Mutating a nanobody against a GFA family protein

The target is a GFA family protein from Alphaproteobacteria: MAAKLTGGCLCGDIRYEVTGPPQRVFICHCTDCQQQSGSAFGMSLVVNEEDFHLTQGKPKTITSKSAAGRDKLGAFCPQCGTRIFHKTETRKGKVSLKPGTLDDTQVLKPDIHIWTVSKQPWVTIPEDMEAHEKSPE

The starting nanobody, numbered sequentially rather than by an antibody scheme, is: QVQLVESGGGLVQAEGSLRLSCLVSGDDIEFRPLGWYRQAPGKQREFVARILIFDETFYADSVRGRFTISKDNSKKTLYLQMGSLQPEDTAVYYCRLRSRRDYWGQGTQVTVSS

Predicted structure:
Amino acid sequence: MAAKLTGGCLCGDIRYEVTGPPQRVFICHCTDCQQQSGSAFGMSLVVNEEDFHLTQGKPKTITSKSAAGRDKLGAFCPQCGTRIFHKTETRKGKVSLKPGTLDDTQVLKPDIHIWTVSKQPWVTIPEDMEAHEKSPE
Amino acid sequence: QVQLVESGGGLVQAEGSLRLSCLVSGDDIEFRPLGWYRQAPGKQREFVARILIFDETFYADSVRGRFTISKDNSKKTLYLQMGSLQPEDTAVYYCRLRSRRDYWGQGTQVTVSS
């Protein structure tokens, strides 16, 4: 049985766990992800929604548009602002966690870079890493 | 402490309609996968419908187009609107809440007579 992942927000009000295997770890270089993260890129850990369990606290939600123009539901801690997960209309049965909220972040390894057309020039993508100028779909 | 209580079952004529309710206590339902399952006499419990975050829904092929799953987060209630009922829909209907484990209600009987 794979190890259970756990995490939460900065202030500790929101806690979660993931009981099934994680699927993909994305780094997205689109300008919306740069703005939402306040960083050079956004990062997401995709899991099956049936495997994601809030164990403490209740996040607040906001609806926005993705870079591809699709509806996106974002969830964050109302006390400290930490973004916890998001869900898009097109990713059936999945949620995307913000992997910096994991208790053990050293288990994360990016699988894929997307929207590299807007990647900051000082960010280096390993030569053997899967990368796409935009969304692979 | 999590408890699920189904209601709304009963006897109905073929082609009729019923609305099942499942009241959840001891947990919020907004971010929990929820669903309906059913068990006919002598058969295994089978999936009927599931509702996830962002109101994403899934249906068994046998009920698609006839049944509608929905929920009301403020009332902590899951619903199943059943239309065009057939004798084959006769079963005990159970609601399910997924968290670290599955929680199940006691079931409510639906009987469809011809």

All structures and binding outcomes here come from computation, and none has been measured.

We begin with F31Y/R96D. In the binder, F31 of CDR1 rests against target L54, P59, T61 and F85, while R96 of CDR3 forms a salt bridge with target E50. As a result of the pair, predicted affinity decreases sharply, and no reliable binding pose emerges. Either an added hydroxyl in a largely nonpolar patch or an acid facing an acid could be responsible. The starting design remains the running best.

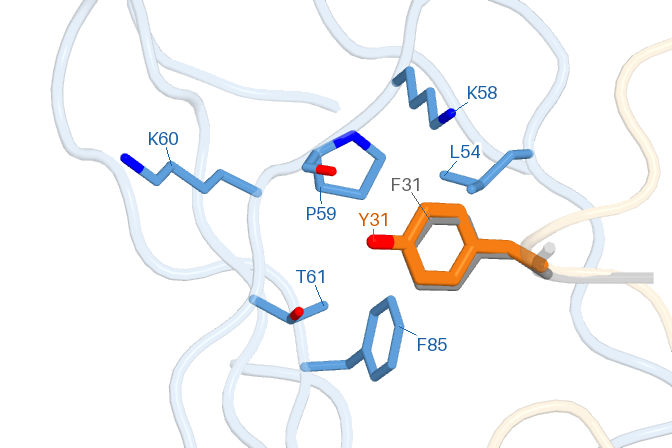
F31Y, overlaid on the earlier pose, with the old side chain gray, the new one orange and target residues, including L54, P59, T61 and F85, blue. Each close-up shows one of several predicted models, with close polar atoms joined by dashes; only those that persist from model to model count as bonds in the text.

The next candidate is L52I/R98K. Binder L52, in CDR2, lies against target E49, and binder R98 hydrogen-bonds to the backbone of target E50 while leaning on target H53. These mutations are predicted to be highly detrimental to binding. The complex cannot be placed with confidence. Both look conservative, but isoleucine branches nearer the backbone and lysine offers fewer hydrogen bonds, so either may matter.

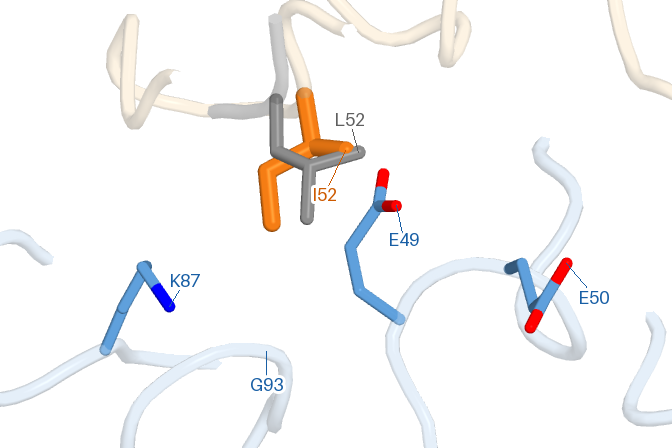
L52I beside target E49, E50, K87 and G93.

Now take F31Y alone, changing the ring that sits on target L54, P59, T61 and F85. Introduce it and what you get is a steep decline in predicted binding, with no dependable pose. One hydroxyl is therefore enough, perhaps because the patch has neither room nor a hydrogen-bond partner for it.

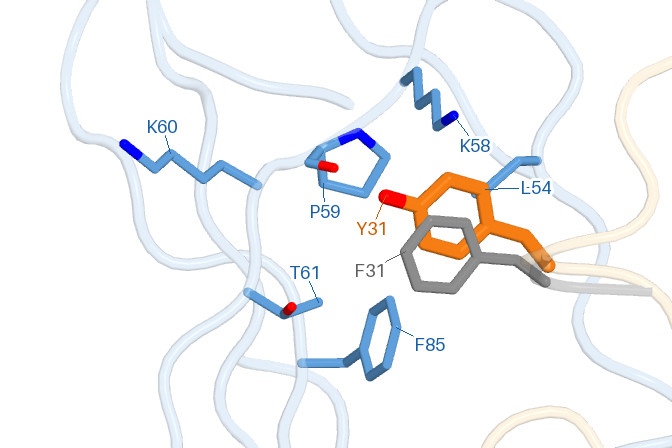
F31Y overlaid on the earlier pose, among target L54, P59, T61 and F85.

D28R reverses the charge of a CDR1 residue that only grazes target K58. Predicted binding strength seems far lower than for the running best. No convincing pose is found. Charges act at a distance, so the arginine may repel a lysine that the aspartate attracted.

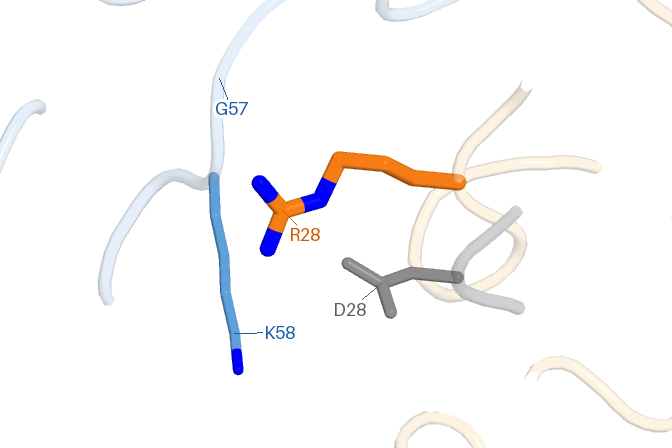
D28R near target G57 and K58.

F31N puts a small amide in place of the ring that covers target L54, P59, T61 and F85. As a result, modelled affinity drops greatly, and the binder's placement becomes uncertain. Like tyrosine, asparagine brings polarity to a patch that appears to prefer hydrocarbon, and it also covers less surface.

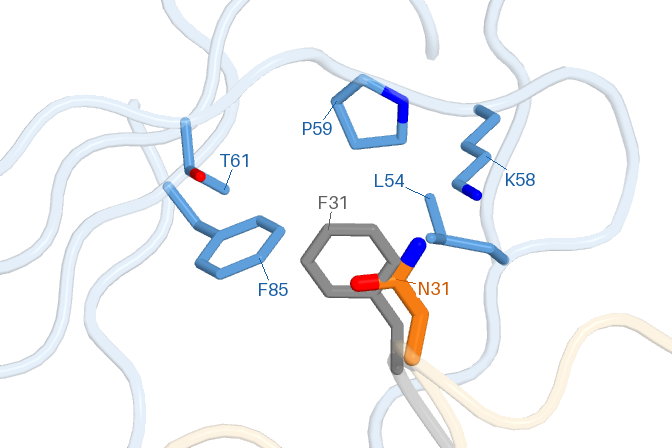
F31N overlaid on the earlier pose, among target L54, P59, T61 and F85.

R100S shortens a CDR3 residue that lies against target E17 and T55 and forms a salt bridge with that glutamate. Applied to this binder, it is predicted to be highly beneficial, and it becomes the running best. The serine only brushes target E17 and H53. Elsewhere, binder F31 gains contact with target K58, and binder P33 with target E49. The local contacts do not explain the gain, though removing the long, charged arginine may let the binder settle better.

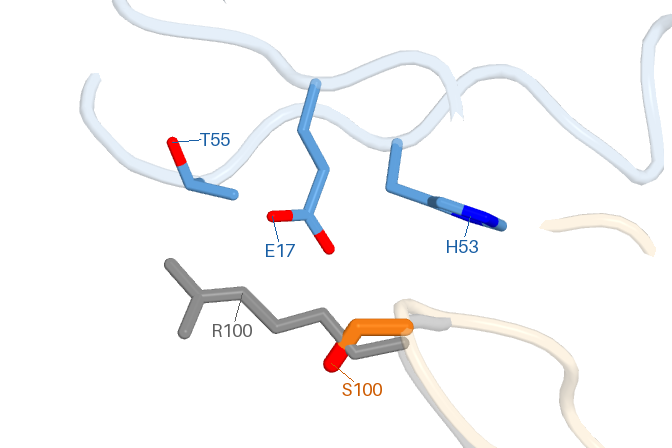
R100S beside target E17, H53 and T55.

Next is I53L in CDR2. The isoleucine packs against target E49, F85 and K87, and its backbone hydrogen-bonds to that glutamate and lysine. Make this swap and predicted binding improves, so it is carried forward with R100S. Leucine keeps those contacts and adds target L73, while binder F54 now reaches target K72. Branching farther from the backbone probably suits this nonpolar spot.

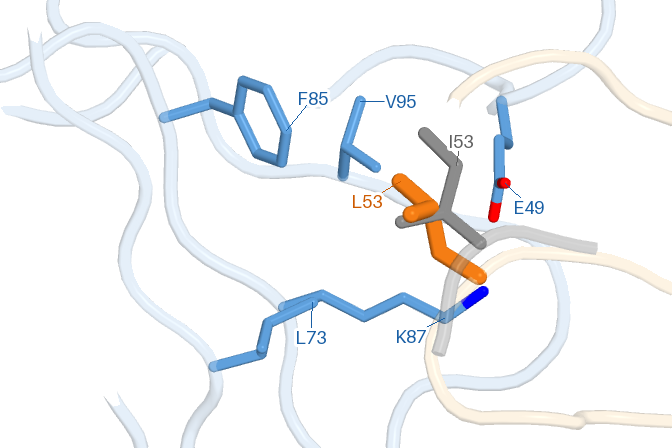
I53L among target E49, L73, F85, K87 and V95.

E56L replaces a CDR2 glutamate with mixed surroundings. It sits near the like-charged target E49, but it also forms a salt bridge with target K87, packs against target K87 and K92, and hydrogen-bonds to the backbone of target G93. Computed binding strength is far below that of the running best, and no trustworthy pose remains. The lost polar bonds apparently outweigh any relief from repulsion.

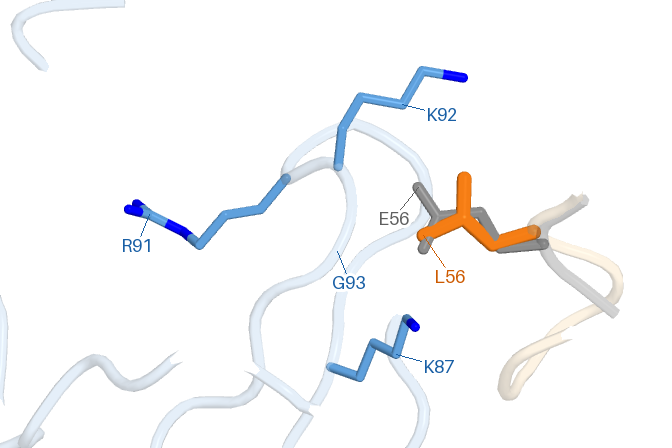
E56L overlaid on the earlier pose, near target K87, R91, K92 and G93.

R50H/L53R changes two CDR2 residues. Binder R50 forms a salt bridge with target E50, and binder L53 nestles among target E49, L73, F85 and K87. As a result of the pair, predicted affinity falls sharply. The model finds no secure pose. Histidine, shorter and mostly neutral, could break the bridge, while arginine could bury a charge beside the target's lysine. We cannot tell which matters more.

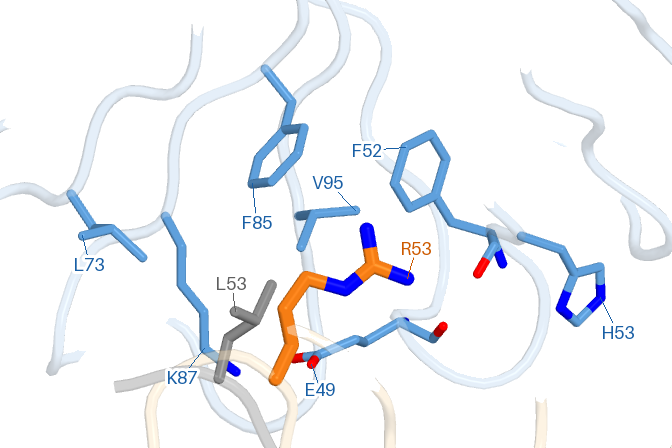
L53R overlaid on the earlier pose, among target E49, L73, F85, K87 and V95.

L53F/E56L enlarges the leucine that contacts target E49, L73, F85 and K87, and removes the glutamate bonded to target K87 and G93. The combination is predicted to be very harmful to binding, again without a reliable pose. Since E56L does this alone, we learn little about phenylalanine at binder position 53.

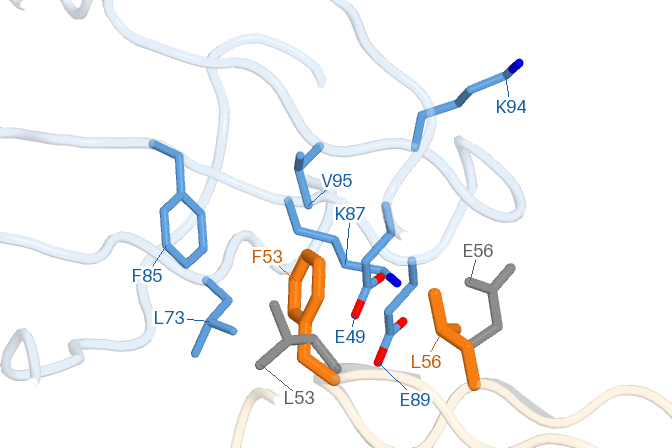
L53F/E56L overlaid on the earlier pose, with target E49, L73, F85 and K87.

F31I/F54L exchanges two rings for aliphatic side chains. Binder F31 covers target L54, P59, T61 and F85, and binder F54 touches target T63, D71, K72, L73 and K87. Introduce both and predicted binding declines. The isoleucine retains only target L54 and P59, while the new leucine meets target D71, L73, K87 and T88. Binder E30 gains a hydrogen bond to target T61, but binder L53 loses its contact with target L73 and its backbone bond to target K87. Thinner packing is a plausible cause, although neither mutation is isolated.

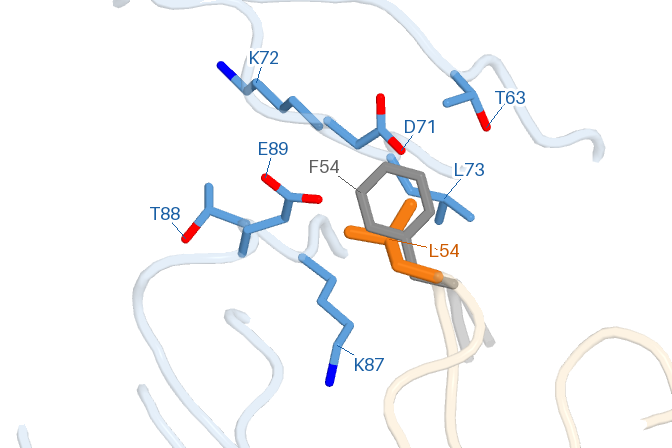
F54L with target T63, D71, K72, L73, K87 and T88.

L52V trims the binder leucine resting on target E49. Predicted binding strength seems much lower than for the running best. Valine still touches that glutamate, so the contacts do not explain the loss. Both valine and the earlier isoleucine branch at the beta carbon, which may sit poorly in this loop.

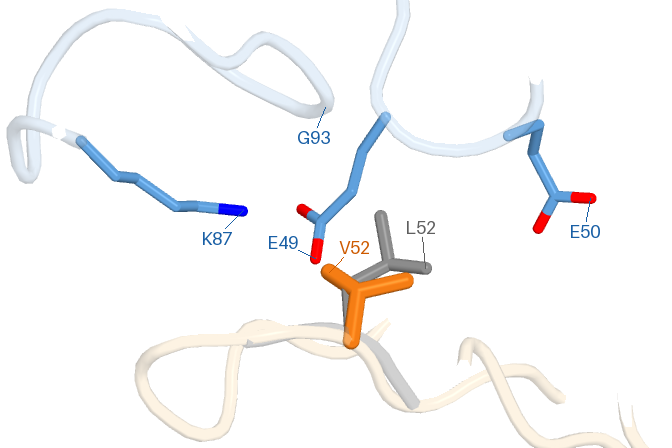
L52V beside target E49, E50, K87 and G93.

R32E alters a CDR1 arginine that hydrogen-bonds to the backbone of target L54. As a result, computed affinity decreases greatly. The glutamate makes no lasting contact. Binder F58 picks up target G93, but binder P33 leaves target E49 and binder R96 loses its bridge to target E50. Glutamate cannot donate a hydrogen bond to a backbone carbonyl, and its charge may unsettle the contacts with nearby target acids.

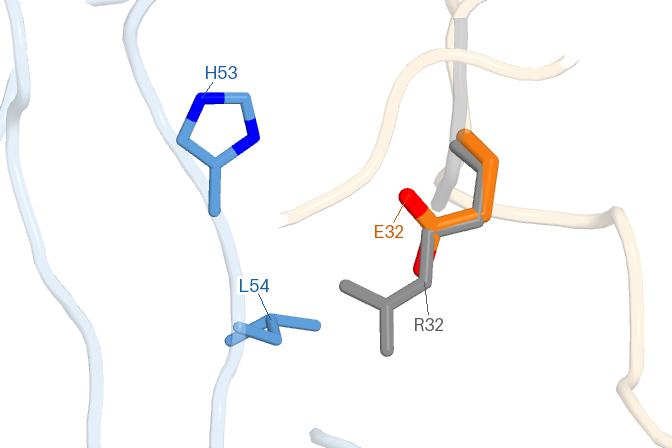
R32E near target H53 and L54.

S99G removes the side chain of a CDR3 serine whose backbone hydrogen-bonds to target H53. It is predicted to be detrimental to binding. The bond survives, so the contacts give no explanation, but glycine may leave the loop more flexible and costlier to order.

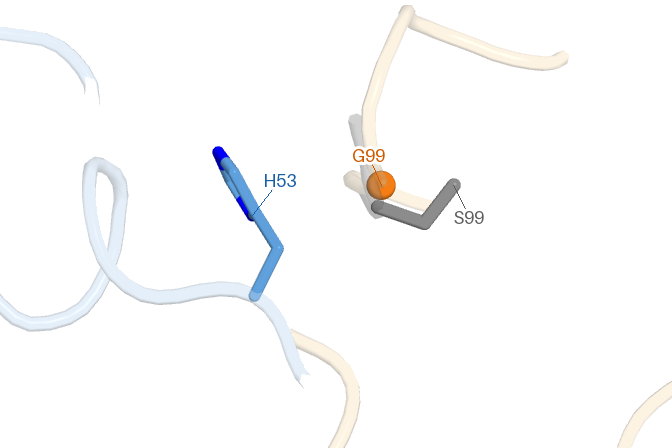
S99G beside target H53.

R96E reverses the charge of an arginine paired with target E50. Introduce it and what you get is weaker predicted binding. The glutamate finds no steady partner, and binder R98 loses its hydrogen bond to the backbone of target E50. As with the earlier aspartate here, attraction has probably become repulsion.

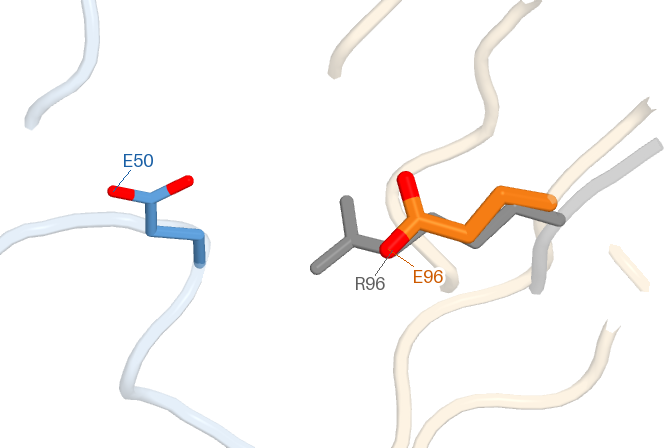
R96E near target E50.

F54V/S100L shrinks one side chain and enlarges another. Binder F54 contacts target T63, D71, K72, L73 and K87, whereas binder S100 only skims target E17, H53 and T55. Predicted binding strength is higher than for the running best, and both mutations are kept. The leucine now packs against all three of those neighbours, and the valine retains only target L73 and K87. Binder F58 gains target G93, while binder L53 loses target L73 and its backbone bond to target K87. Uncharged packing at position 100 may compensate for the smaller valine, but the credit cannot be divided.

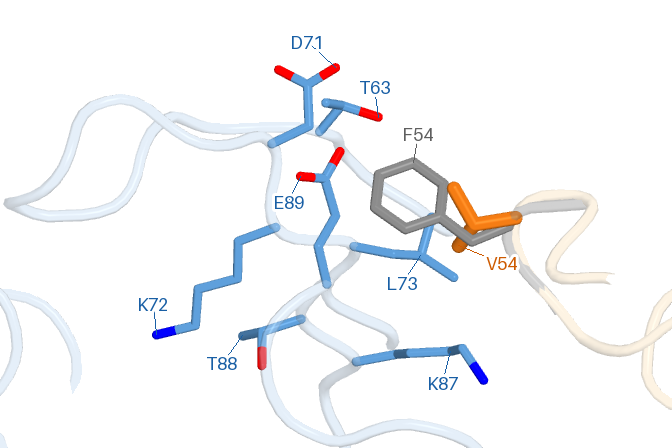
F54V with target T63, D71, K72, L73 and K87.

P33S replaces a CDR1 proline that lies against target E49 and E50. As a result, predicted affinity falls steeply, and no credible pose is obtained. Proline probably supplies both a packing surface and a rigid backbone that serine cannot match.

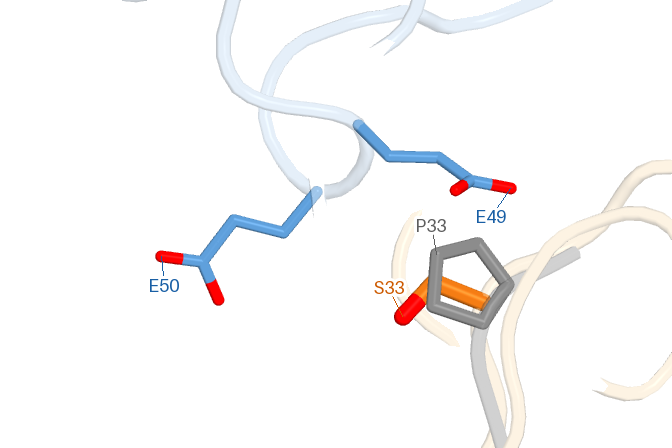
P33S beside target E49 and E50.

The best design overall carries I53L/F54V/R100L relative to the start. It is predicted to bind far better, with a confidently modelled interface, and its sequence is: QVQLVESGGGLVQAEGSLRLSCLVSGDDIEFRPLGWYRQAPGKQREFVARILLVDETFYADSVRGRFTISKDNSKKTLYLQMGSLQPEDTAVYYCRLRSLRDYWGQGTQVTVSS

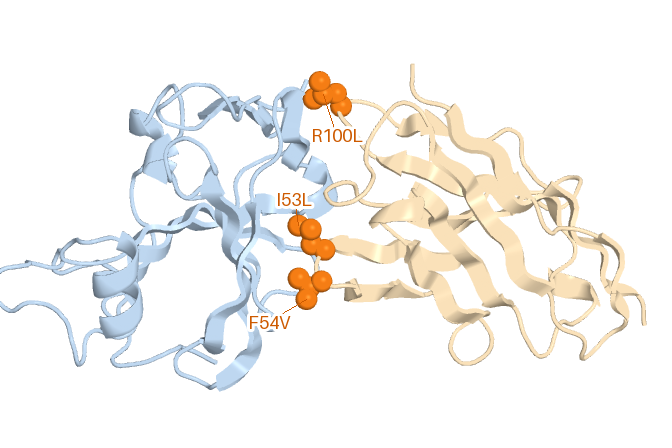
The whole final complex, with the target pale blue, the binder pale orange and the side chains that differ from the start as orange spheres.

For this target, the predictions favor phenylalanine at binder position 31, covering target L54, P59, T61 and F85, and leucine at binder position 53, against target E49, F85 and K87. Around the helical target residues E49 and E50, they favor binder P33 and L52 for packing, with arginines at 50, 96 and 98 facing the acidic surface, although 50 and 98 were changed only in pairs. The target's lysines suit acids, with binder D28 bridging to target K58 in the final model and binder E56 to target K87. Binder R32 and S99 are worth keeping for their hydrogen bonds along the strand at target H53 and L54.

Beside target E17, H53 and T55, the predictions favor an uncharged residue at binder position 100, and with leucine there, valine suffices at binder position 54. They disfavor polar replacements at binder position 31, beta-branching at 52, charge reversal at 28, 32 or 96, loss of the acid at 56, and added flexibility at 33 or 99.